Designing a minibinder against a DUF3617 family protein

A histidine in a loop, two residues before a proline, marks one edge of the binding site on this DUF3617 family protein from a Rhodospirillaceae bacterium. Beside that loop lie strands bearing threonines, cysteines and a leucine. The binder is a helical protein of 82 residues.

Target sequence: MQHIPRAILSFALALGLAAPALAKTETIKGTSCWTGKLDMIATTKKDMGWTYKLDFTWLAEGNDKDKSLSGRCVGSGGMVGGKYQSSPFFCTINAADGSSYMSRGMGSPKGAKSTLFGGTGAFAGVTGTVTGGPAVKMHAPKGSFARCRADVVVRTLPD

Starting binder: MTPKEEFDALLDSLSPKQSSLVALVAFYANRGMMDSAEEAARRLEETPARSPEQRAKLMELARWILENPDEDIDSYPESKAQ

Computed backbone of the complex, before any changes:
Amino acid sequence: MQHIPRAILSFALALGLAAPALAKTETIKGTSCWTGKLDMIATTKKDMGWTYKLDFTWLAEGNDKDKSLSGRCVGSGGMVGGKYQSSPFFCTINAADGSSYMSRGMGSPKGAKSTLFGGTGAFAGVTGTVTGGPAVKMHAPKGSFARCRADVVVRTLPD
Amino acid sequence: MTPKEEFDALLDSLSPKQSSLVALVAFYANRGMMDSAEEAARRLEETPARSPEQRAKLMELARWILENPDEDIDSYPESKAQ
């Protein structure tokens, strides 16, 4: 709900009418699949750390298919006493028109959450979140890994 | 080369974009989401390939996945031997 305060009405007599900014929020369901390689160190089968670089394609569902994205992520993770640690990551995300943004977040086999920043082009000023479900193991060439995850993108673009 | 070796070589030759799209085709097909699987396959075909031969082999795999949505992709080499 937007209200025009009295100060804005008084200022309009100075010939400078400012319309309120109309942020638009989209909620887009899709699936990301990514492939990459781990750089891993370990002392036991239960105690290890890793970094990764991955490439992904995110395919938006249904009528939103033209909003599909691709990009790259870097991240890290580990296992301490057999317990998976949350995996911090950063991603670049690119649209077909060359506009881009970044995300940063935490992931695990059971889910992921991230926030959006660093928008360019059509995404200038973007904010939002991505919430991902469980990662599903996919077939991958030797020495690499592949996973897919259903995701929901909630992003807000300035007008 | 055996069918398994040809399959492994194909997968090793894929660009990152090709790899992620093949995974999307398989992911959606295995869930019975065939409209999404077909869309992923169309995008896969549009993705630049190293050669016409690589594209042909990759699209043969993608079509097999679409036609065999309940199969593990690891079954593909055996299907080619028949």

All structures are computed, and every effect described comes from a prediction of the interface rather than a measurement. Each design makes substitutions in the binder and is compared with the reference, the best design up to that point.

Q: In which direction are M33->R and E39->K predicted to shift affinity?

A: Downward, by a large predicted margin. The binder's loop residue 33 goes from grazing target E61 to forming a salt bridge with it. K39, in helix 3, stays against target L59 and adds hydrogen bonds to the backbone of A60 and G62. However, binder Y28 and R43 lose L59, and S19 loses target T35. The new polar bonds may come at the expense of existing packing.

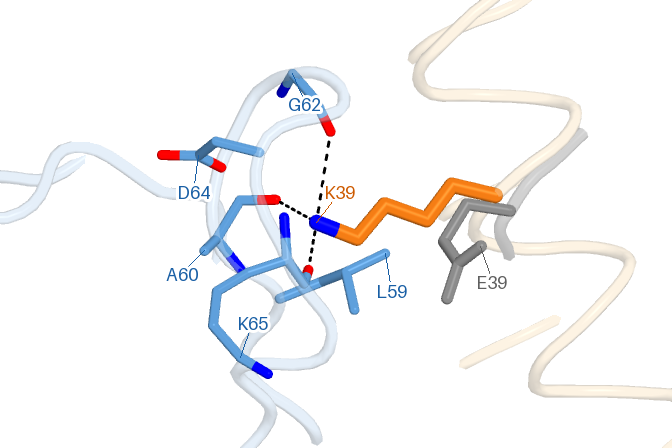
E39->K near target L59, A60 and G62, with the old side chain gray, the new one orange and target residues blue. These views use one predicted model apiece and draw its polar contacts as dashes; some don't hold up in repeat predictions, and the text doesn't count them.

Q: Which way is D12->Q expected to push binding?

A: Upward in the prediction, and this design becomes the reference. In helix 1, aspartate only brushes target P141, whereas glutamine rests against it. A longer, uncharged side chain plausibly suits the nonpolar proline ring better.

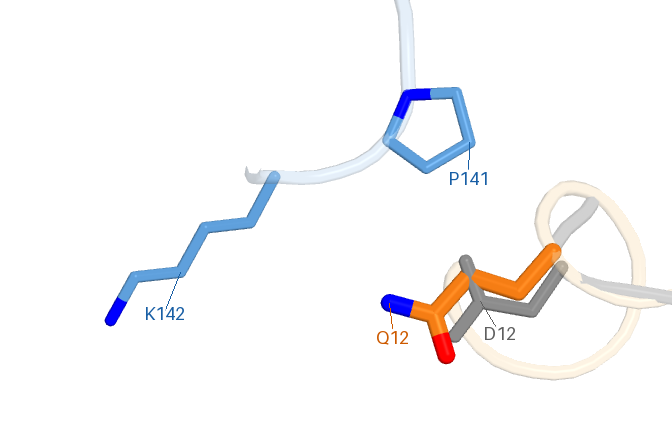
D12->Q beside target P141 and K142.

Q: How does the design with P16->D and A23->P stack up against the reference on predicted binding?

A: Behind it. Both positions are in helix 2. D16 keeps proline's contact with target D55 but brings two negative charges together. P23 retains target C33 and adds M138, while binder R43 loses its hydrogen bond to the backbone of target K65. Charge repulsion or strain from a proline within the helix could each outweigh the added contacts.

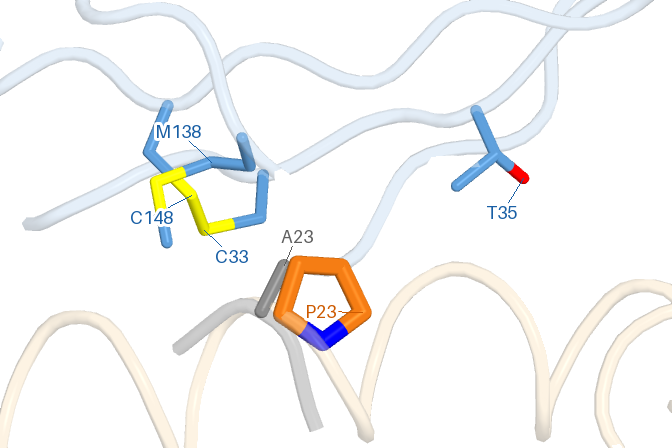
A23->P among target C33, T35, M138 and C148.

Q: With F27->M and Y28->E, is the binder expected to hold the target as well as before?

A: No, it is predicted to hold far less well, and the model cannot place it reliably. In the reference, helix 2 sets F27 against target T31, V136, M138 and C148, while Y28 touches L59 and T31 and hydrogen-bonds to the latter. Removing both rings probably strips away central packing, though their separate roles are unresolved.

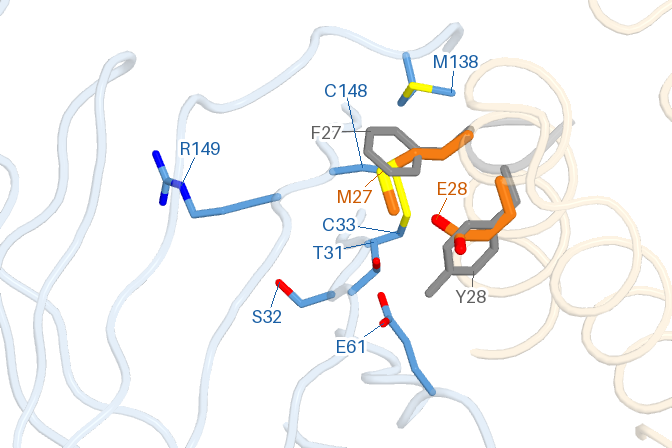
F27->M and Y28->E, laid onto the earlier design's pose, near target T31, M138 and C148.

Q: Does F7->L damage the predicted interface?

A: No, binding likely holds, and the reference stays. The phenylalanine in helix 1 leans on target H139, while leucine makes no lasting contact. Binder D74 also loses its packing against H139, so these contacts appear dispensable.

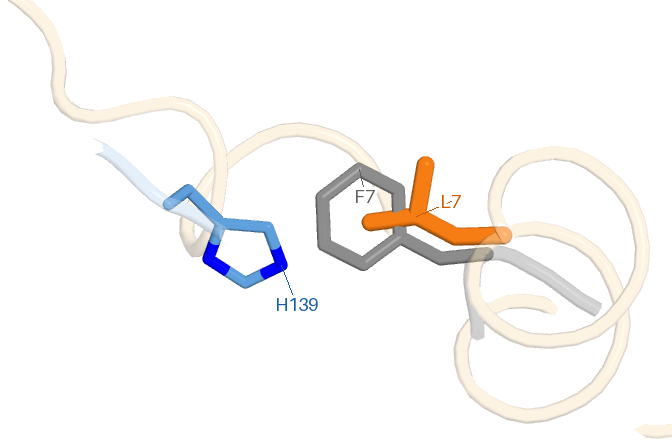
F7->L beside target H139.

Q: Is the design with K17->R and L24->F predicted to bind more tightly than the reference?

A: No, much less tightly, with no dependable binding position in the model. Both sit in helix 2, where K17 only skims target T57 but L24 nestles among T31, C33, T57 and L59. A bulky ring crowding that space is the likelier explanation, although R17 cannot be excluded.

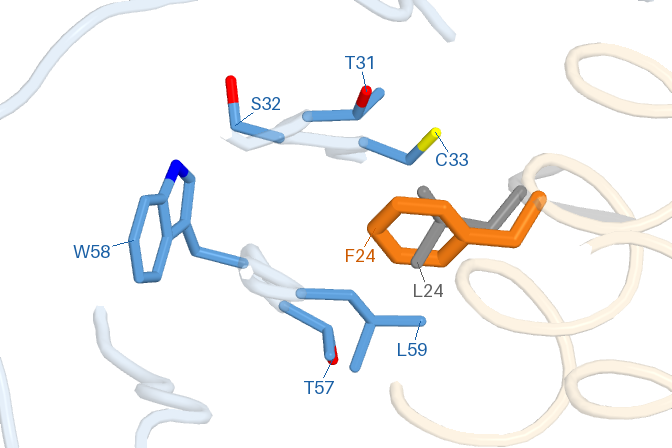
L24->F among target T31, C33, T57 and L59.

Q: Predict the direction in which I73->V shifts affinity.

A: Neither direction; affinity is likely unchanged, and the reference stays. Isoleucine in helix 5 reaches target H139, but the shorter valine makes no consistent contact. That touch seems to contribute little.

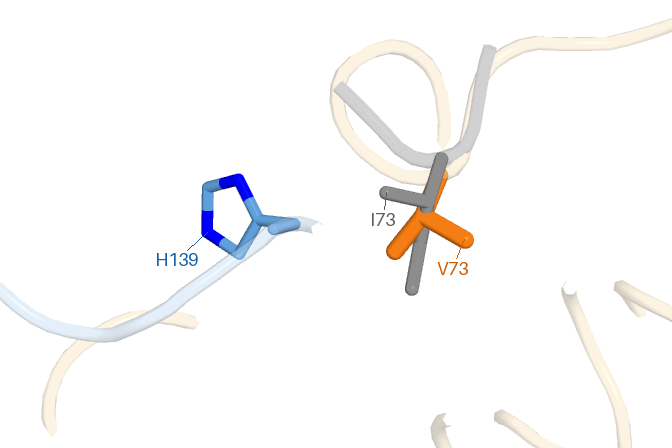
I73->V beside target H139.

Q: Which way do S20->L and F27->M push modelled binding?

A: Sharply downward, leaving the binder's placement uncertain. Leucine cannot make the hydrogen bond that S20, in helix 2, forms with target T57, and methionine lacks the ring that meets T31, V136, M138 and C148. F27->M has now appeared twice with this result, which makes it suspect, but both times it accompanies another substitution.

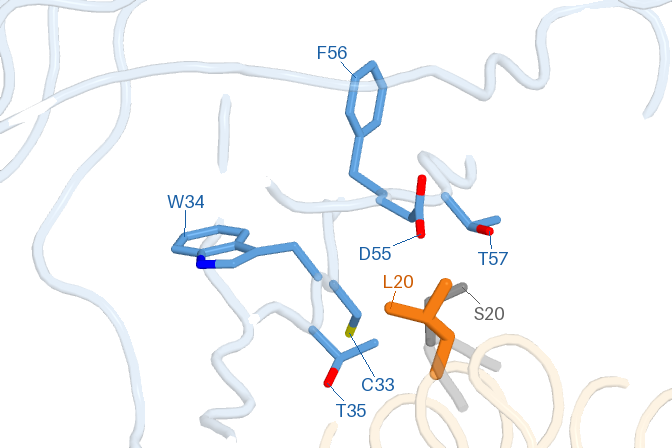
S20->L near target C33, T35, D55 and T57.

Q: How does the K57->E design compare with the reference on predicted binding?

A: Roughly level, so it is not kept. This binder position lies in helix 4 and has no stable target contact with either charge. Binder R42 no longer sits close to the similarly charged target K65, without evident benefit.

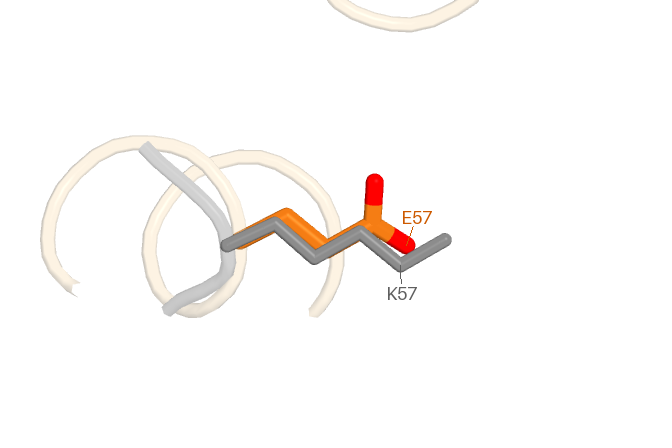
K57->E, with no target residue close enough to be drawn.

Q: With F7->Y and A23->L, should the binder still hold the target as well as before?

A: Yes, about as well in the prediction, and the reference stays. Y7 meets target H139 as phenylalanine does. L23 keeps target C33 and extends to M138, while binder S19 loses target T35. There seems to be room for a larger residue at 23, though this pair gains nothing overall.

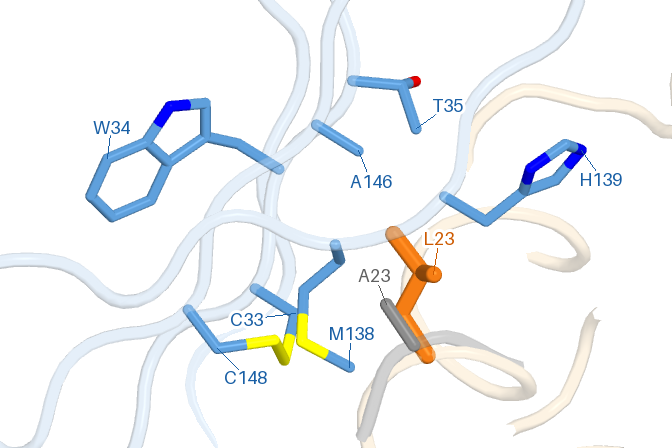
A23->L near target C33, T35, M138 and C148.

Q: Do L11->V and R43->Y damage the modelled interface?

A: Yes, binding likely suffers greatly. V11, in helix 1, still touches target H139 and P141. In helix 3, Y43 keeps target L59 and contacts K65 and S68, exchanging arginine's bond to the K65 backbone for one to S68. Binder E46 gains a salt bridge with K65, but S20 swaps its bond to target T57 for one to the C33 backbone, and S19 loses target T35. These rearrangements may mean that helix 2 sits less well.

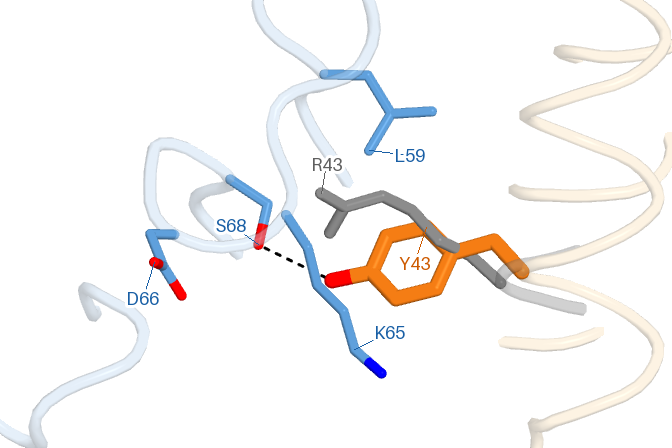
R43->Y near target L59, K65, D66 and S68.

Q: Is the design with L11->F and F27->Y expected to bind more tightly than the reference?

A: Yes, it is predicted to bind more tightly, and it becomes the reference. F11 keeps leucine's partners, target H139 and P141, and Y27 keeps T31, V136, M138 and C148. The larger side chains may cover these surfaces more fully, but the contacts alone neither explain the gain nor show which substitution supplies it.

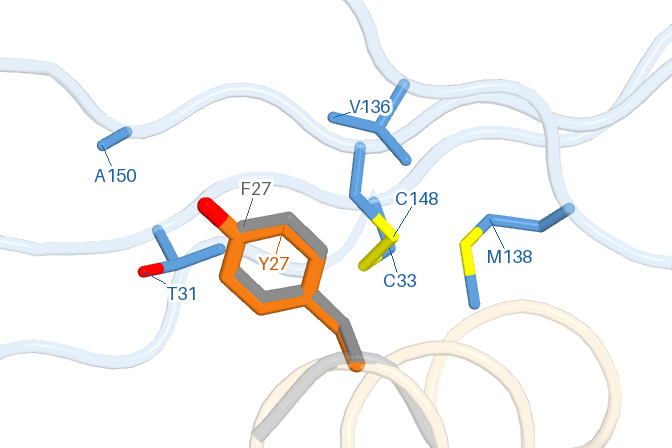
F27->Y among target T31, V136, M138 and C148.

Q: In which direction are F7->K and A23->S predicted to shift affinity?

A: Neither; it likely stays about the same, and the reference stands. K7 gives up target H139, again suggesting that position 7 matters little. S23 touches target C33 and M138, as alanine does in the current reference, so a small polar residue appears to fit.

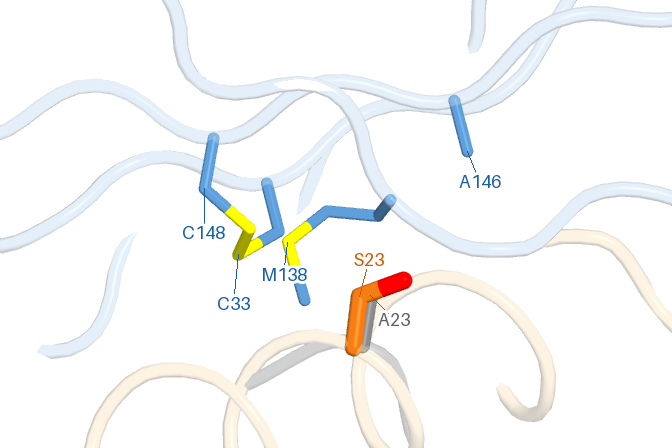
A23->S near target C33, M138 and C148.

Q: Which way are F11->E and Y28->R expected to push binding?

A: Far downward in the prediction. E11 stays against target H139 and P141 and adds a hydrogen bond to H139. R28 keeps target L59 and bonds to its backbone, but loses both tyrosine's packing and its hydrogen bond at T31. Charged side chains are probably poor replacements for rings on these surfaces, though either substitution could dominate the loss.

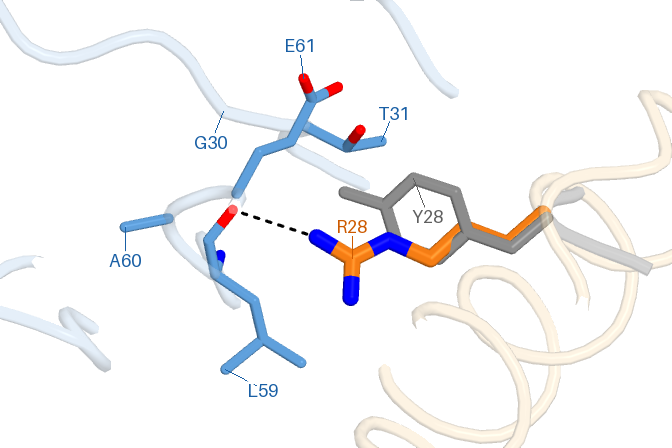
Y28->R near target T31, L59 and E61.

Q: How does the design with Q12->M and I73->E stack up on predicted binding?

A: Behind the reference. M12 lies against target P141, where glutamine now only grazes P141 and K142, and E73 loses isoleucine's contact with target H139. The binder shifts, with F11 leaving target H139, A23 leaving M138 and Y28 leaving L59. Valine loses the same contact at 73 without a predicted cost, so the new charge or M12 is the more plausible cause.

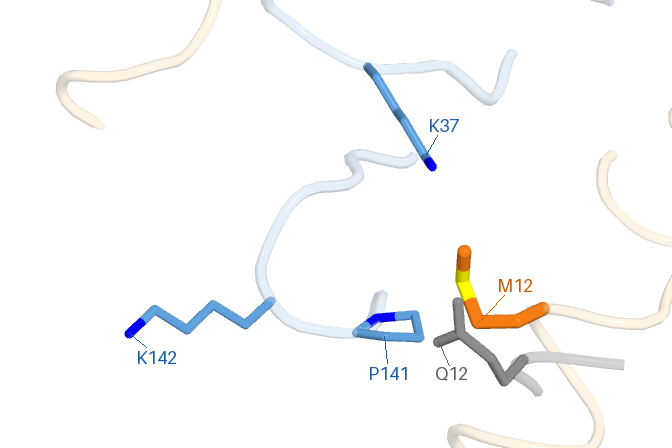
Q12->M near target K37, P141 and K142.

Q: With L24->I and R31->L, is the binder expected to hold the target as well as before?

A: No, its predicted hold is much weaker. I24 retains target C33, T57 and L59 but misses T31. Further along helix 2, binder residue 31 loses its faint contact with target V136, and binder Y28 and E39 both lose L59. Isoleucine branches closer to the backbone than leucine and may fit this spot poorly, although L31 could contribute.

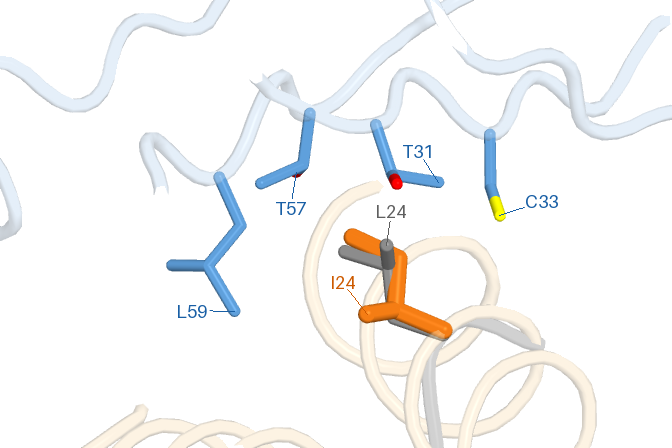
L24->I among target T31, C33, T57 and L59.

Q: Do S19->V and Y28->F damage the predicted interface?

A: No, binding likely benefits, and this design becomes the reference. V19, in helix 2, keeps target T35 and also reaches P141. F28 still lies against target T31 and L59 without tyrosine's hydrogen bond. Binder F11 gains target A140, and Q12 now contacts K142 and bonds to its backbone. Valine may help seat the binder against this loop, and the ring at 28 seems to matter more than its hydroxyl, but the gain belongs to the pair.

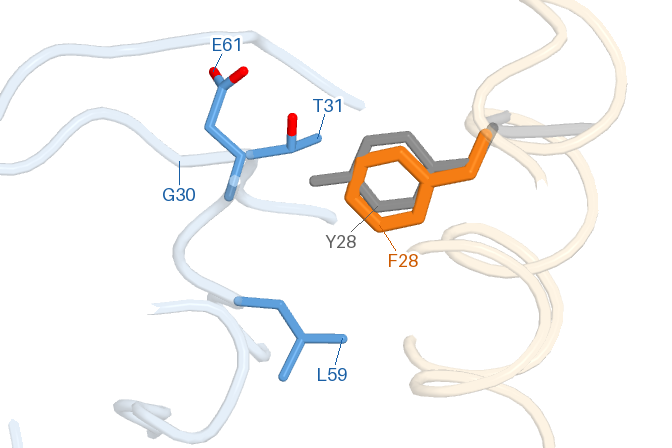
Y28->F near target T31, L59 and E61.

The best design overall carries L11->F, D12->Q, S19->V, F27->Y and Y28->F. It is predicted to bind far better than the starting binder, and its interface is modelled with confidence.

Final binder: MTPKEEFDALFQSLSPKQVSLVALVAYFANRGMMDSAEEAARRLEETPARSPEQRAKLMELARWILENPDEDIDSYPESKAQ

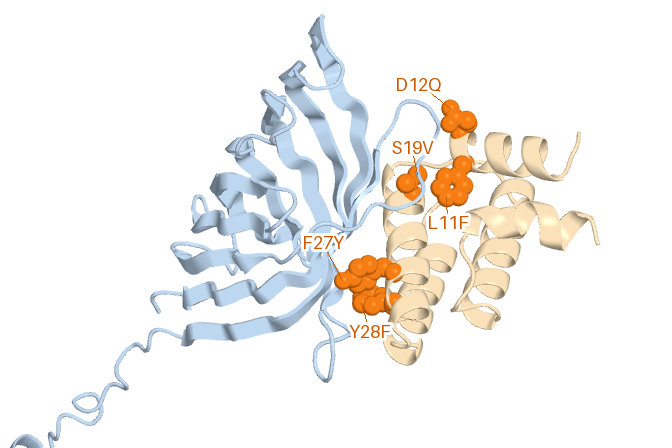
The whole final complex, with the target pale blue, the binder pale orange and side chains that differ from the start as orange spheres.

The predictions favor a binder whose helix 2 lays nonpolar side chains across the target's strands. They favor leucine at 24, among target T31, C33, T57 and L59, and aromatic rings at 27, facing V136, M138 and C148, and at 28, facing T31 and L59. Serine at 20 supplies a hydrogen bond to target T57, and arginine at 43 meets L59, D66 and S68. Against the target loop from H139 to K142, the favored combination is phenylalanine at 11, glutamine at 12 and valine at 19, with only the glutamine's benefit shown on its own.

Binder positions 7 and 57 appear permissive, 73 accepts valine, and 23 accepts alanine, serine or leucine. The predictions disfavor designs that replace the ring at 27, put charges at 11 and 28, reshape L24, or combine an acid facing target D55 with a proline within helix 2, though all these warnings come from paired substitutions. Added salt bridges and hydrogen bonds bring no predicted gain in the designs that also lose packing on the target's strands.